Side-chain replacements in a minibinder against a flavin reductase family protein

The target is a flavin reductase family protein from Pseudonocardiaceae.

Target sequence: MDADTFRHAMAQLAAPLTVLTCYGPSGEPIGLTVNAVCSVSASPPLVAVCLNRSNYSHDMVVAARRVCLHVLEPGQEGLAFHFAKPIDRFAGVSVLHGDAPELGDVRLRILCTPDGVRDGGDHTILLGRVVSVVSPEEGDGGGLVWHRRGPVDARRSA

Starting binder sequence: MELTLDEKWDRMEAIIVEAVESGKDLEAVFDEYDALVQSIAEDLRDQYGPGEAMDFEDIIATLGHH

The two are predicted to dock like this:
Amino acid sequence: MDADTFRHAMAQLAAPLTVLTCYGPSGEPIGLTVNAVCSVSASPPLVAVCLNRSNYSHDMVVAARRVCLHVLEPGQEGLAFHFAKPIDRFAGVSVLHGDAPELGDVRLRILCTPDGVRDGGDHTILLGRVVSVVSPEEGDGGGLVWHRRGPVDARRSA
Amino acid sequence: MELTLDEKWDRMEAIIVEAVESGKDLEAVFDEYDALVQSIAEDLRDQYGPGEAMDFEDIIATLGHH
């Protein structure tokens, strides 16, 4: 089976888009959109994230102390696209700076500690031990993360 | 065209936001959608390598499913 046939078939699976964030080795914020996140275990609480070995951020994510997974809501496709860009895109984006950069106004934030890797062919399967889960309420952040359409109401610091 | 990758990205982002706001498919909103996707994928492959282009194509395929 060629890669294009495989990818076409896999695109038809229902999967939430997720933005992964962490800090790089110089303390710089890293963000990238991923679409291969799944539940692994309740005891211990584990998730898996599949990272393309050829992605510029791959080594930095695998080595990070903390990663945050932001499960997006329907209608946040612009945000998903924004973080698919390989260049740092945090200029003009409101974030909370904690153990990882945190985006507001998402369905779910999952803070993880990387807890090992497994070979996934052209991807690394990163196991994340879940530290905390936050489901922000509607209106809690005030505005859109990137505000090309509307106001950015909240100034947030952690 | 002489657009940079950044300019193409901004244009594509605007297209996606408009499609979301109107409730329409991306192809239904803009005739040049497929050409822009291919142009971005080529720039990514040239500037960042095949892995970045493949990741972009996978994300675009997922977004187009909505």

All structures and effects described here come from prediction rather than measurement and may not reflect real binding.

The V20R + D55E + A61Y variant is predicted to have reduced affinity for the target. Binder Arg20 keeps the valine's contacts with target Gly75 and Glu77, reaches Pro74 and adds a salt bridge to Glu77. Binder Glu55 still hydrogen-bonds to target Asn52 and Asn55, while Tyr61 only grazes target His8. The binder shifts, however, and its Ile59 leaves target Asn35. No single replacement can be blamed, and the starting design is retained.

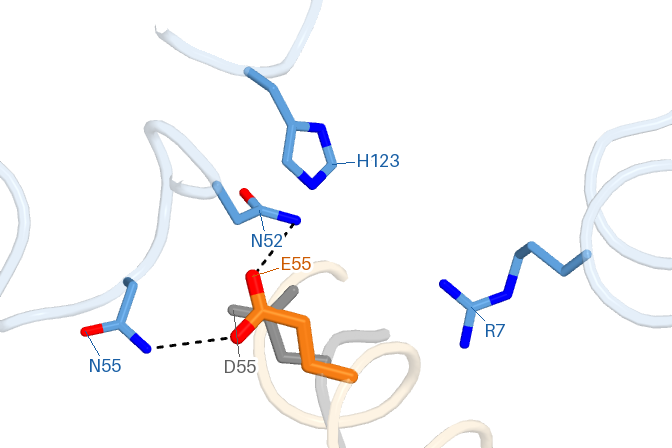
D55E beside target Arg7, Asn52, Asn55 and His123, with the old side chain in gray, the new one in orange and target residues in blue. Throughout, dashed lines are the polar contacts of just the one model drawn; the text goes by what most predictions agree on, which may be fewer bonds.

Applied to the starting design, W9Y is expected to disfavor binding. Trp9, in the binder's first helix, lies against target Phe81, Ala84, Lys85 and Pro86 and hydrogen-bonds to the Phe81 backbone. The smaller tyrosine loses that bond and the Ala84 contact. Binder Asp6 also loses its salt bridge to target Lys85, and binder Glu52 its hydrogen bond to Asn55. In this background, tyrosine appears to seat the helix less well.

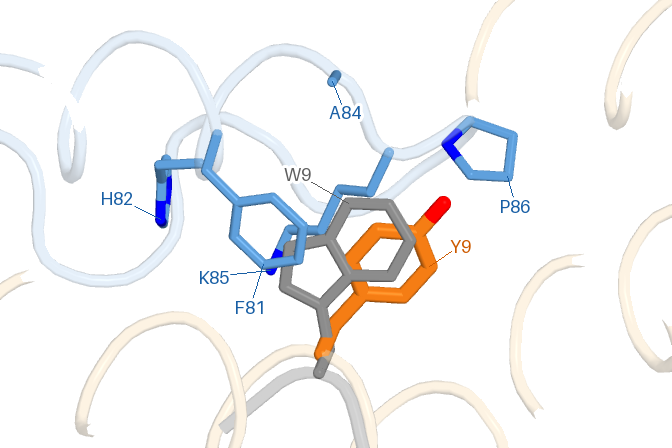
W9Y with target Phe81, His82, Ala84, Lys85 and Pro86.

For the D55E + E57K + A61Y variant, modelled binding is much worse. All three positions lie in the binder's third helix. Glu57 forms a salt bridge with target Arg7, which the positively charged lysine cannot maintain. Binder Glu55 loses the hydrogen bond to target Asn52, and Tyr61 settles against target Arg7 and His8. The charge reversal is a plausible cause, although it is not isolated.

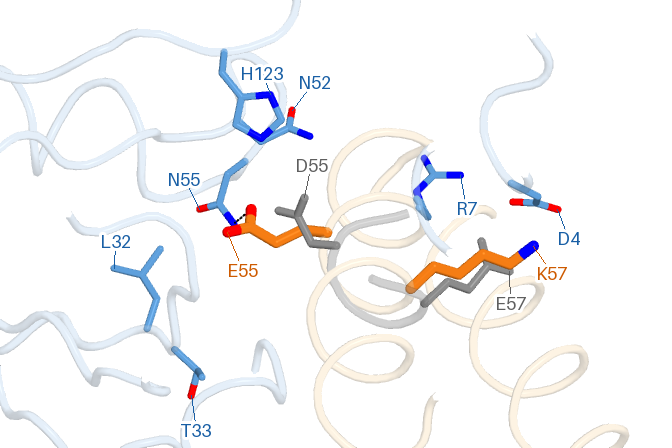
D55E and E57K near target Asp4, Arg7, Asn52 and Asn55.

Against the best design so far, I16Q + E57R is predicted to make a poorer binder. Binder Ile16 rests on target Glu77 and Phe81, whereas the polar glutamine retains only Phe81. Arg57 touches target Arg7 but exchanges a salt bridge for like charges. Binder Trp9 also loses packing against Phe81 and Pro86, and Glu13 its hydrogen bond to target His82. Either replacement could account for the decline.

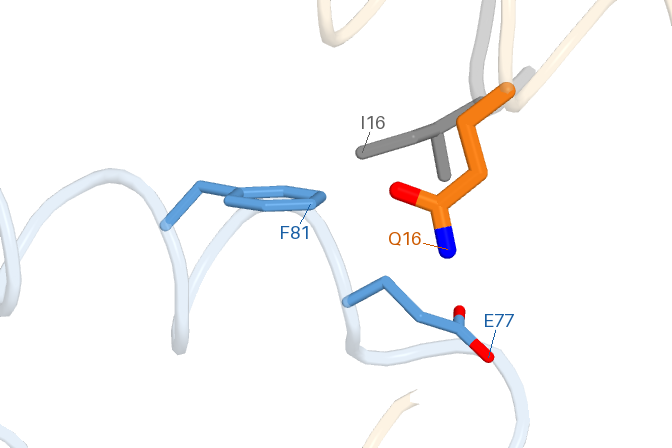
I16Q with target Glu77 and Phe81, the old binder superimposed on the new pose.

The D55E replacement alone is roughly neutral for predicted affinity and is not kept. The longer side chain hydrogen-bonds to target Asn55 but gives up Asn52. Binder Glu52 loses its bond to Asn55, and Ile59 and Thr62 lose their contacts with target Asn35. These losses cost little here, suggesting that D55E alone does not explain the earlier combined variants.

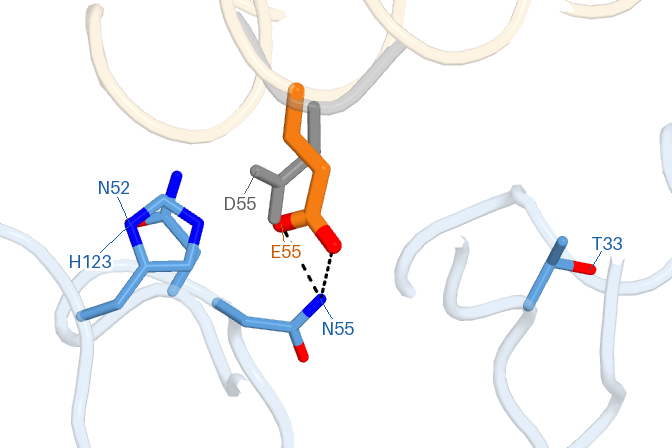
D55E with target Thr33, Asn52, Asn55 and His123.

Applied to the best design so far, M54E + D58Q is expected to favor binding. Binder Met54 lies only loosely near target Arg7 and Asp122, and Glu54 makes similarly faint contact with Asn52. Gln58 gives up the aspartate's salt bridge to Arg7 and merely brushes target Arg7, Ala11 and Asn35. The contacts do not explain the gain. Both replacements are carried forward.

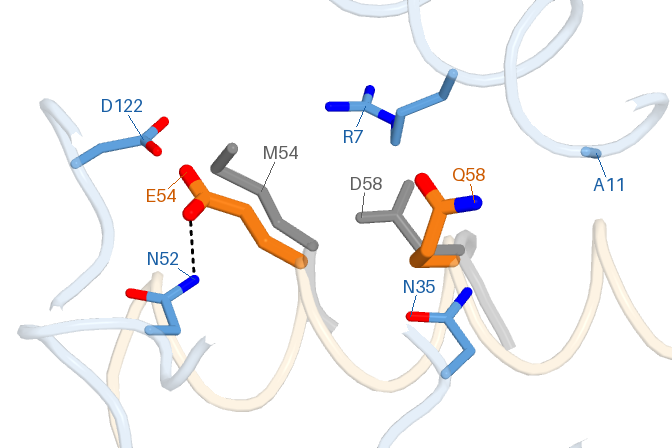
M54E and D58Q near target Arg7, Ala11, Asn35, Asn52 and Asp122.

For the A61Y variant, computed binding is worse. Binder Ala61 scarcely reaches target Ala11, while the tyrosine rests against His8. Added contact is evidently not enough, and since all the variants carrying Tyr61 fare worse, a bulky ring may fit poorly beside this target helix. Alanine stays.

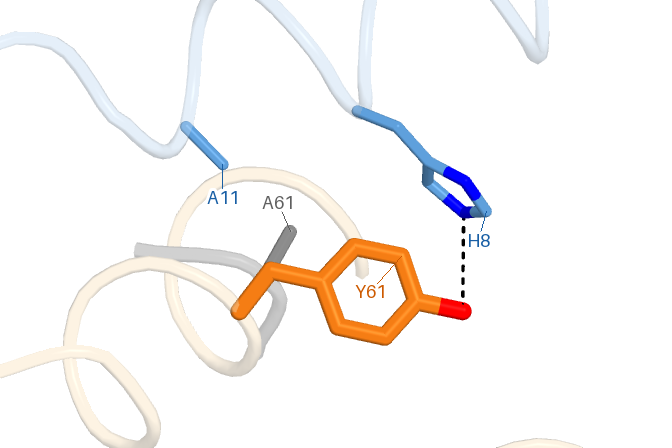
A61Y with target His8 and Ala11.

Against the best design so far, D55G leaves predicted binding about unchanged. Glycine removes the side chain that hydrogen-bonds to target Asn52 and Asn55, and binder Glu52 no longer packs against Asn55. Those bonds may contribute little net benefit in this background, as is common for polar groups that can also bond to water. Asp55 is retained.

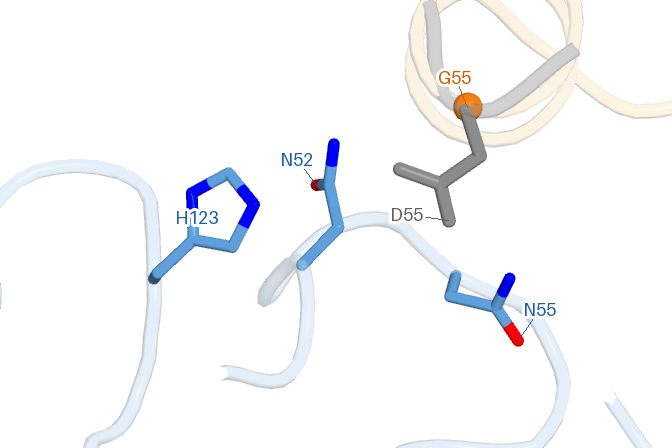
D55G with target Asn52, Asn55 and His123.

The E13D replacement reduces predicted affinity. Glu13, in the binder's first helix, lies against target Phe81 and His82 and hydrogen-bonds to the histidine. Aspartate has the same charge but is one carbon shorter and touches only Phe81. A new salt bridge from binder Glu52 to target Arg89 does not compensate, so reaching His82 appears to matter.

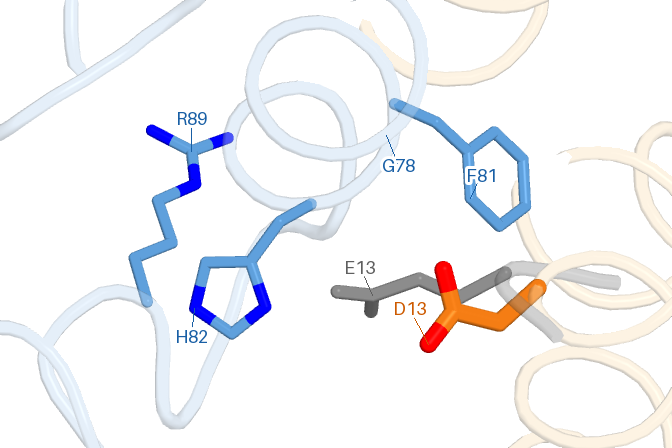
E13D with target Gly78, Phe81, His82 and Arg89.

Applied to the best design so far, E21M + E52K + H65Y is expected to disfavor binding. Binder position 21 has no stable target contact with either residue. Lys52 touches target Tyr56 and Pro86 but loses the glutamate's Asn55 contact and its hydrogen bond to the Tyr56 backbone, perhaps because lysine cannot accept such a bond. Tyr65 trades the histidine's packing on target Ala11 for a glancing contact with Arg148. Binder Trp9 also loses its bond to the Phe81 backbone, and Glu13 its packing on His82. The individual effects are unresolved.

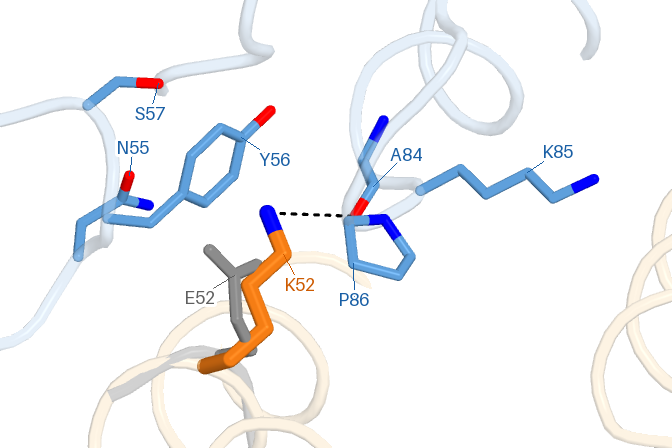
E52K near target Asn55, Tyr56, Lys85 and Pro86.

For the I16V + V20R variant, modelled binding is worse. Binder Val16 still touches target Glu77 and Phe81, and Arg20 again forms a salt bridge with Glu77. However, binder Glu13 separates from target His82 and Phe56 from Phe81. The added charge pair seems insufficient to offset looser contact along this target helix.

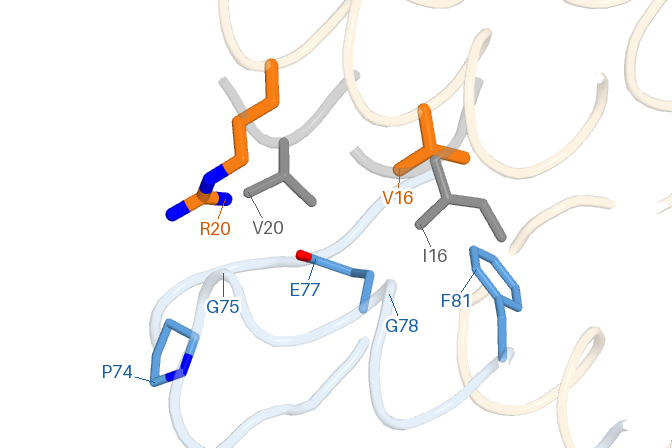
I16V and V20R near target Pro74, Gly75, Glu77 and Phe81.

Against the best design so far, E13K + E52D + F56L is predicted to make a better binder. Binder Lys13 remains long enough to hydrogen-bond to target His82, and Leu56 preserves the hydrophobic contact with Phe81. The shorter Asp52 keeps the bond to the target Tyr56 backbone and packs against Asn55 and Tyr56. Binder Tyr48 gains contact with Tyr56, and the Gly51 backbone bonds to target Ser54. A closer fit to this target loop may explain the gain, though no replacement can be credited alone. All three are carried forward.

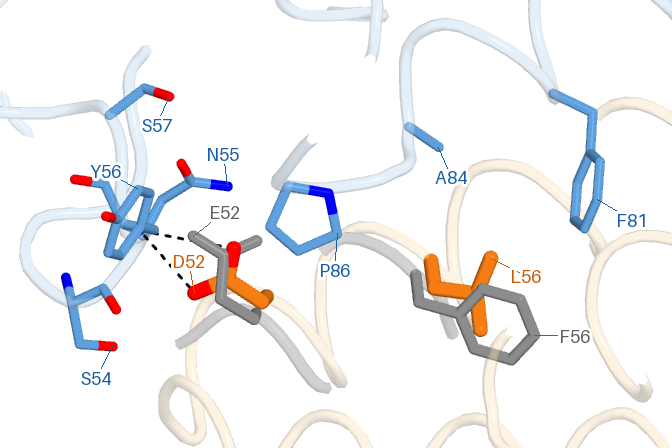
E52D and F56L near target Ser54, Asn55, Tyr56, Phe81 and Pro86.

The M12I + G51Q + Q58M variant has sharply reduced predicted affinity, and no reliable bound arrangement emerges. Before replacement, binder Met12 lies on target Phe81, the Gly51 backbone bonds to target Ser54, and Gln58 is only lightly engaged near Arg7. Branching at position 12 or added bulk at 51 could disrupt the fit, but the new contacts cannot be assessed.

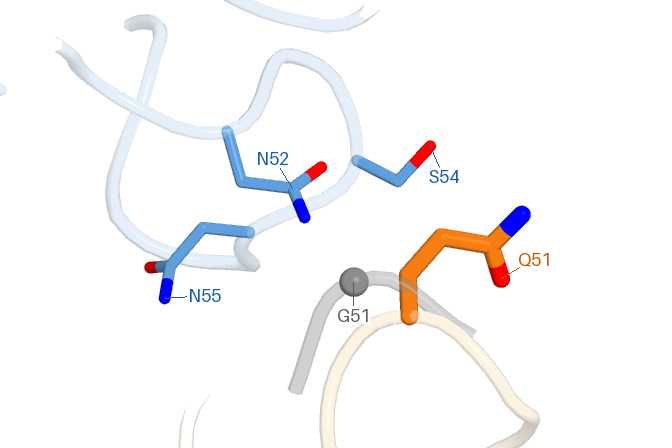
G51Q near target Asn52, Ser54 and Asn55.

Applied to the current best design, D55E is expected to disfavor binding strongly. Binder Glu55 still bonds to target Asn55 and now bonds to the backbone of Asn52. However, binder Gly51 loses its bond to target Ser54, and Asp52 its packing on Tyr56. The same replacement is neutral in the starting design, so the extra length may become costly only once the helix fits closely against this loop.

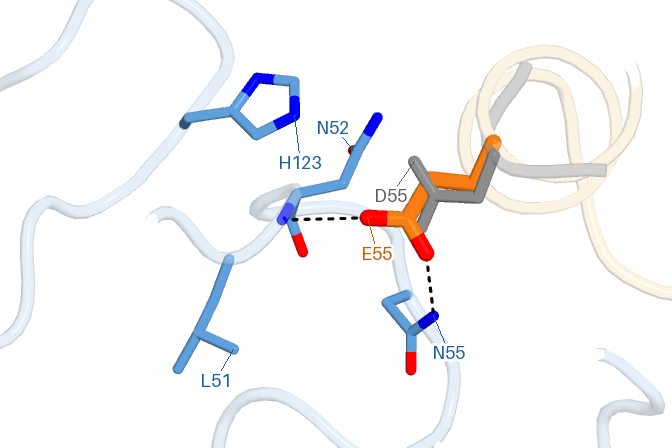
D55E with target Leu51, Asn52, Asn55 and His123.

For the I16N + V20H variant, computed binding is much worse. Binder Asn16 touches target Phe81 but not Glu77, and His20 loses the valine's hold on Gly75 and Glu77. Binder Trp9 also leaves Phe81, although Leu63 gains contact with it. Together with the earlier variants, this suggests that positions 16 and 20 suit branched hydrophobic side chains.

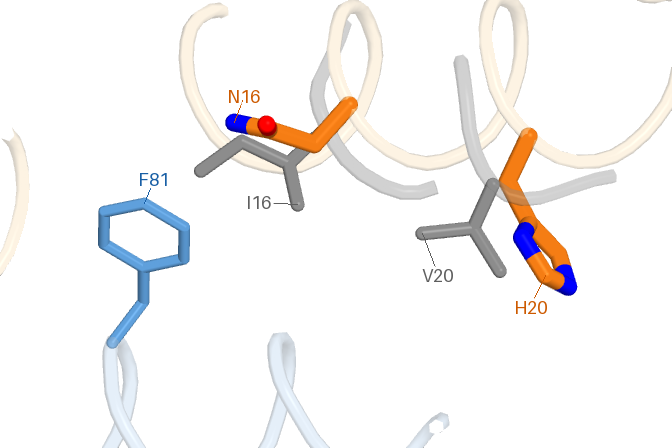
I16N and V20H with target Phe81, the old binder superimposed on the new pose.

Against the best design so far, M12R + K13A is predicted to make a far poorer binder, with no dependable placement on the target. Both original binder residues lie against target Phe81, and Lys13 also bonds to His82. Arginine brings charge to a hydrophobic contact, and alanine cannot form the side-chain bond. Either could be responsible, but this is inferred from the old contacts alone.

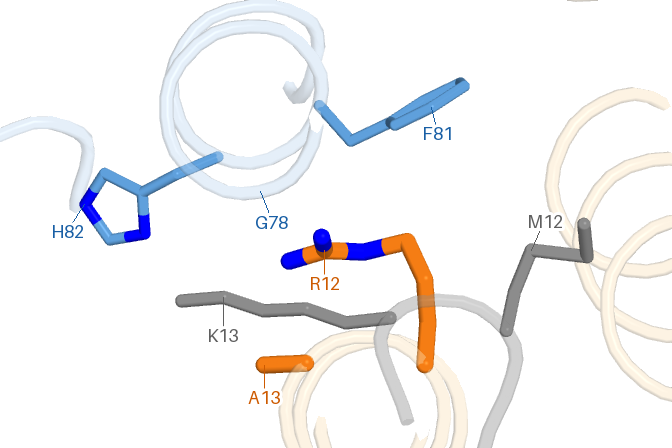
M12R and K13A near target Gly78, Phe81 and His82.

The W9Y replacement, made in the current best design, enhances predicted affinity. Here binder Trp9 packs against target Phe81, Ala84 and Lys85 without a hydrogen bond. Tyr9 bonds to the backbone of those residues and extends its packing to His82 and Arg89. Binder Asp10 gains a salt bridge to Arg89, Leu5 reaches Lys85, and Leu26 reaches target Glu77. Binder Leu44 leaves Pro86, and Glu54 moves away from the like charge of target Asp122. The contrast with the starting design suggests that the intervening replacements let the tyrosine hydroxyl find its backbone partners. Tyr9 is carried forward.

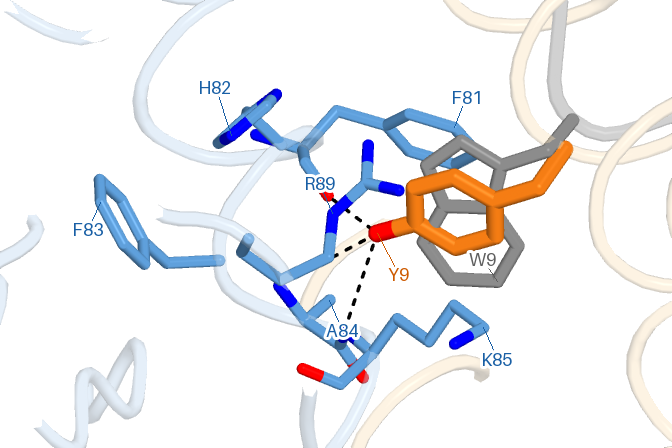
W9Y with target Phe81, His82, Phe83, Ala84, Lys85 and Arg89.

Applied to the best design so far, K13E is expected to favor binding. Binder Glu13 keeps the lysine's packing on target Phe81 and His82 and the hydrogen bond to His82, and adds a salt bridge to Arg89. Both residues have enough reach, but only glutamate complements the arginine, which probably explains the gain. This return to the starting residue is kept.

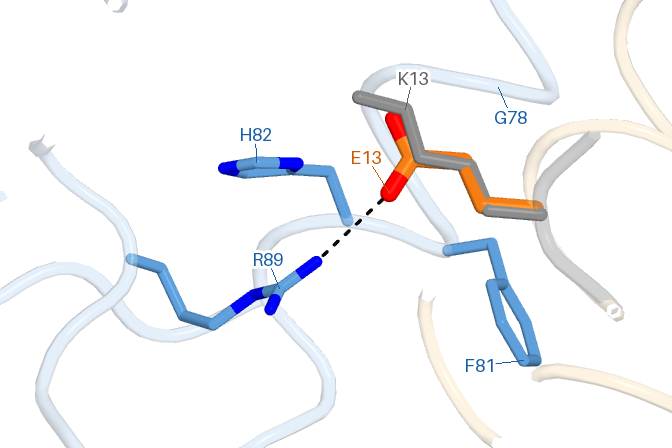
K13E with target Gly78, Phe81, His82 and Arg89.

The best design overall is W9Y + E52D + M54E + F56L + D58Q. It is predicted to bind far better than the starting design, with a confidently modelled interface.

Final binder sequence: MELTLDEKYDRMEAIIVEAVESGKDLEAVFDEYDALVQSIAEDLRDQYGPGDAEDLEQIIATLGHH

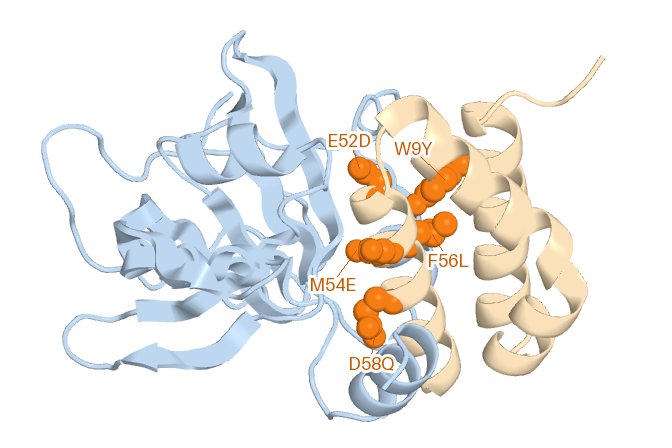
The whole final complex, with the target in pale blue, the binder in pale orange and side chains that differ from the start as orange spheres.

The predictions favor a binder that surrounds target Phe81 with hydrophobic side chains, here Met12, Ile16, Leu56 and Ile60, with Val20 covering target Gly75 and Glu77. Binder position 9 carries an aromatic ring, preferably tyrosine when its hydroxyl can reach the target backbone at Phe81, Ala84 and Lys85. Position 13 needs the length to reach target His82 and does best as glutamate. Acidic binder residues meet the target's positive charges: Asp6 pairs with Lys85, Asp10 and Glu13 with Arg89, and Glu57 with Arg7. Against the target loop from Ser54 to Tyr56, the favored arrangement uses compact binder residues, namely Gly51, Asp52 and Asp55.

The predictions disfavor aspartate at binder position 13, tyrosine at 61, and glutamate at 55 once the loop is closely engaged. Polar or charged replacements at 12, 16 and 20, and positive charges at 52 and 57, also appear unfavorable, although these occur only in combined variants. An added salt bridge does not guarantee a predicted gain, and a replacement can change in value as the rest of the binder changes.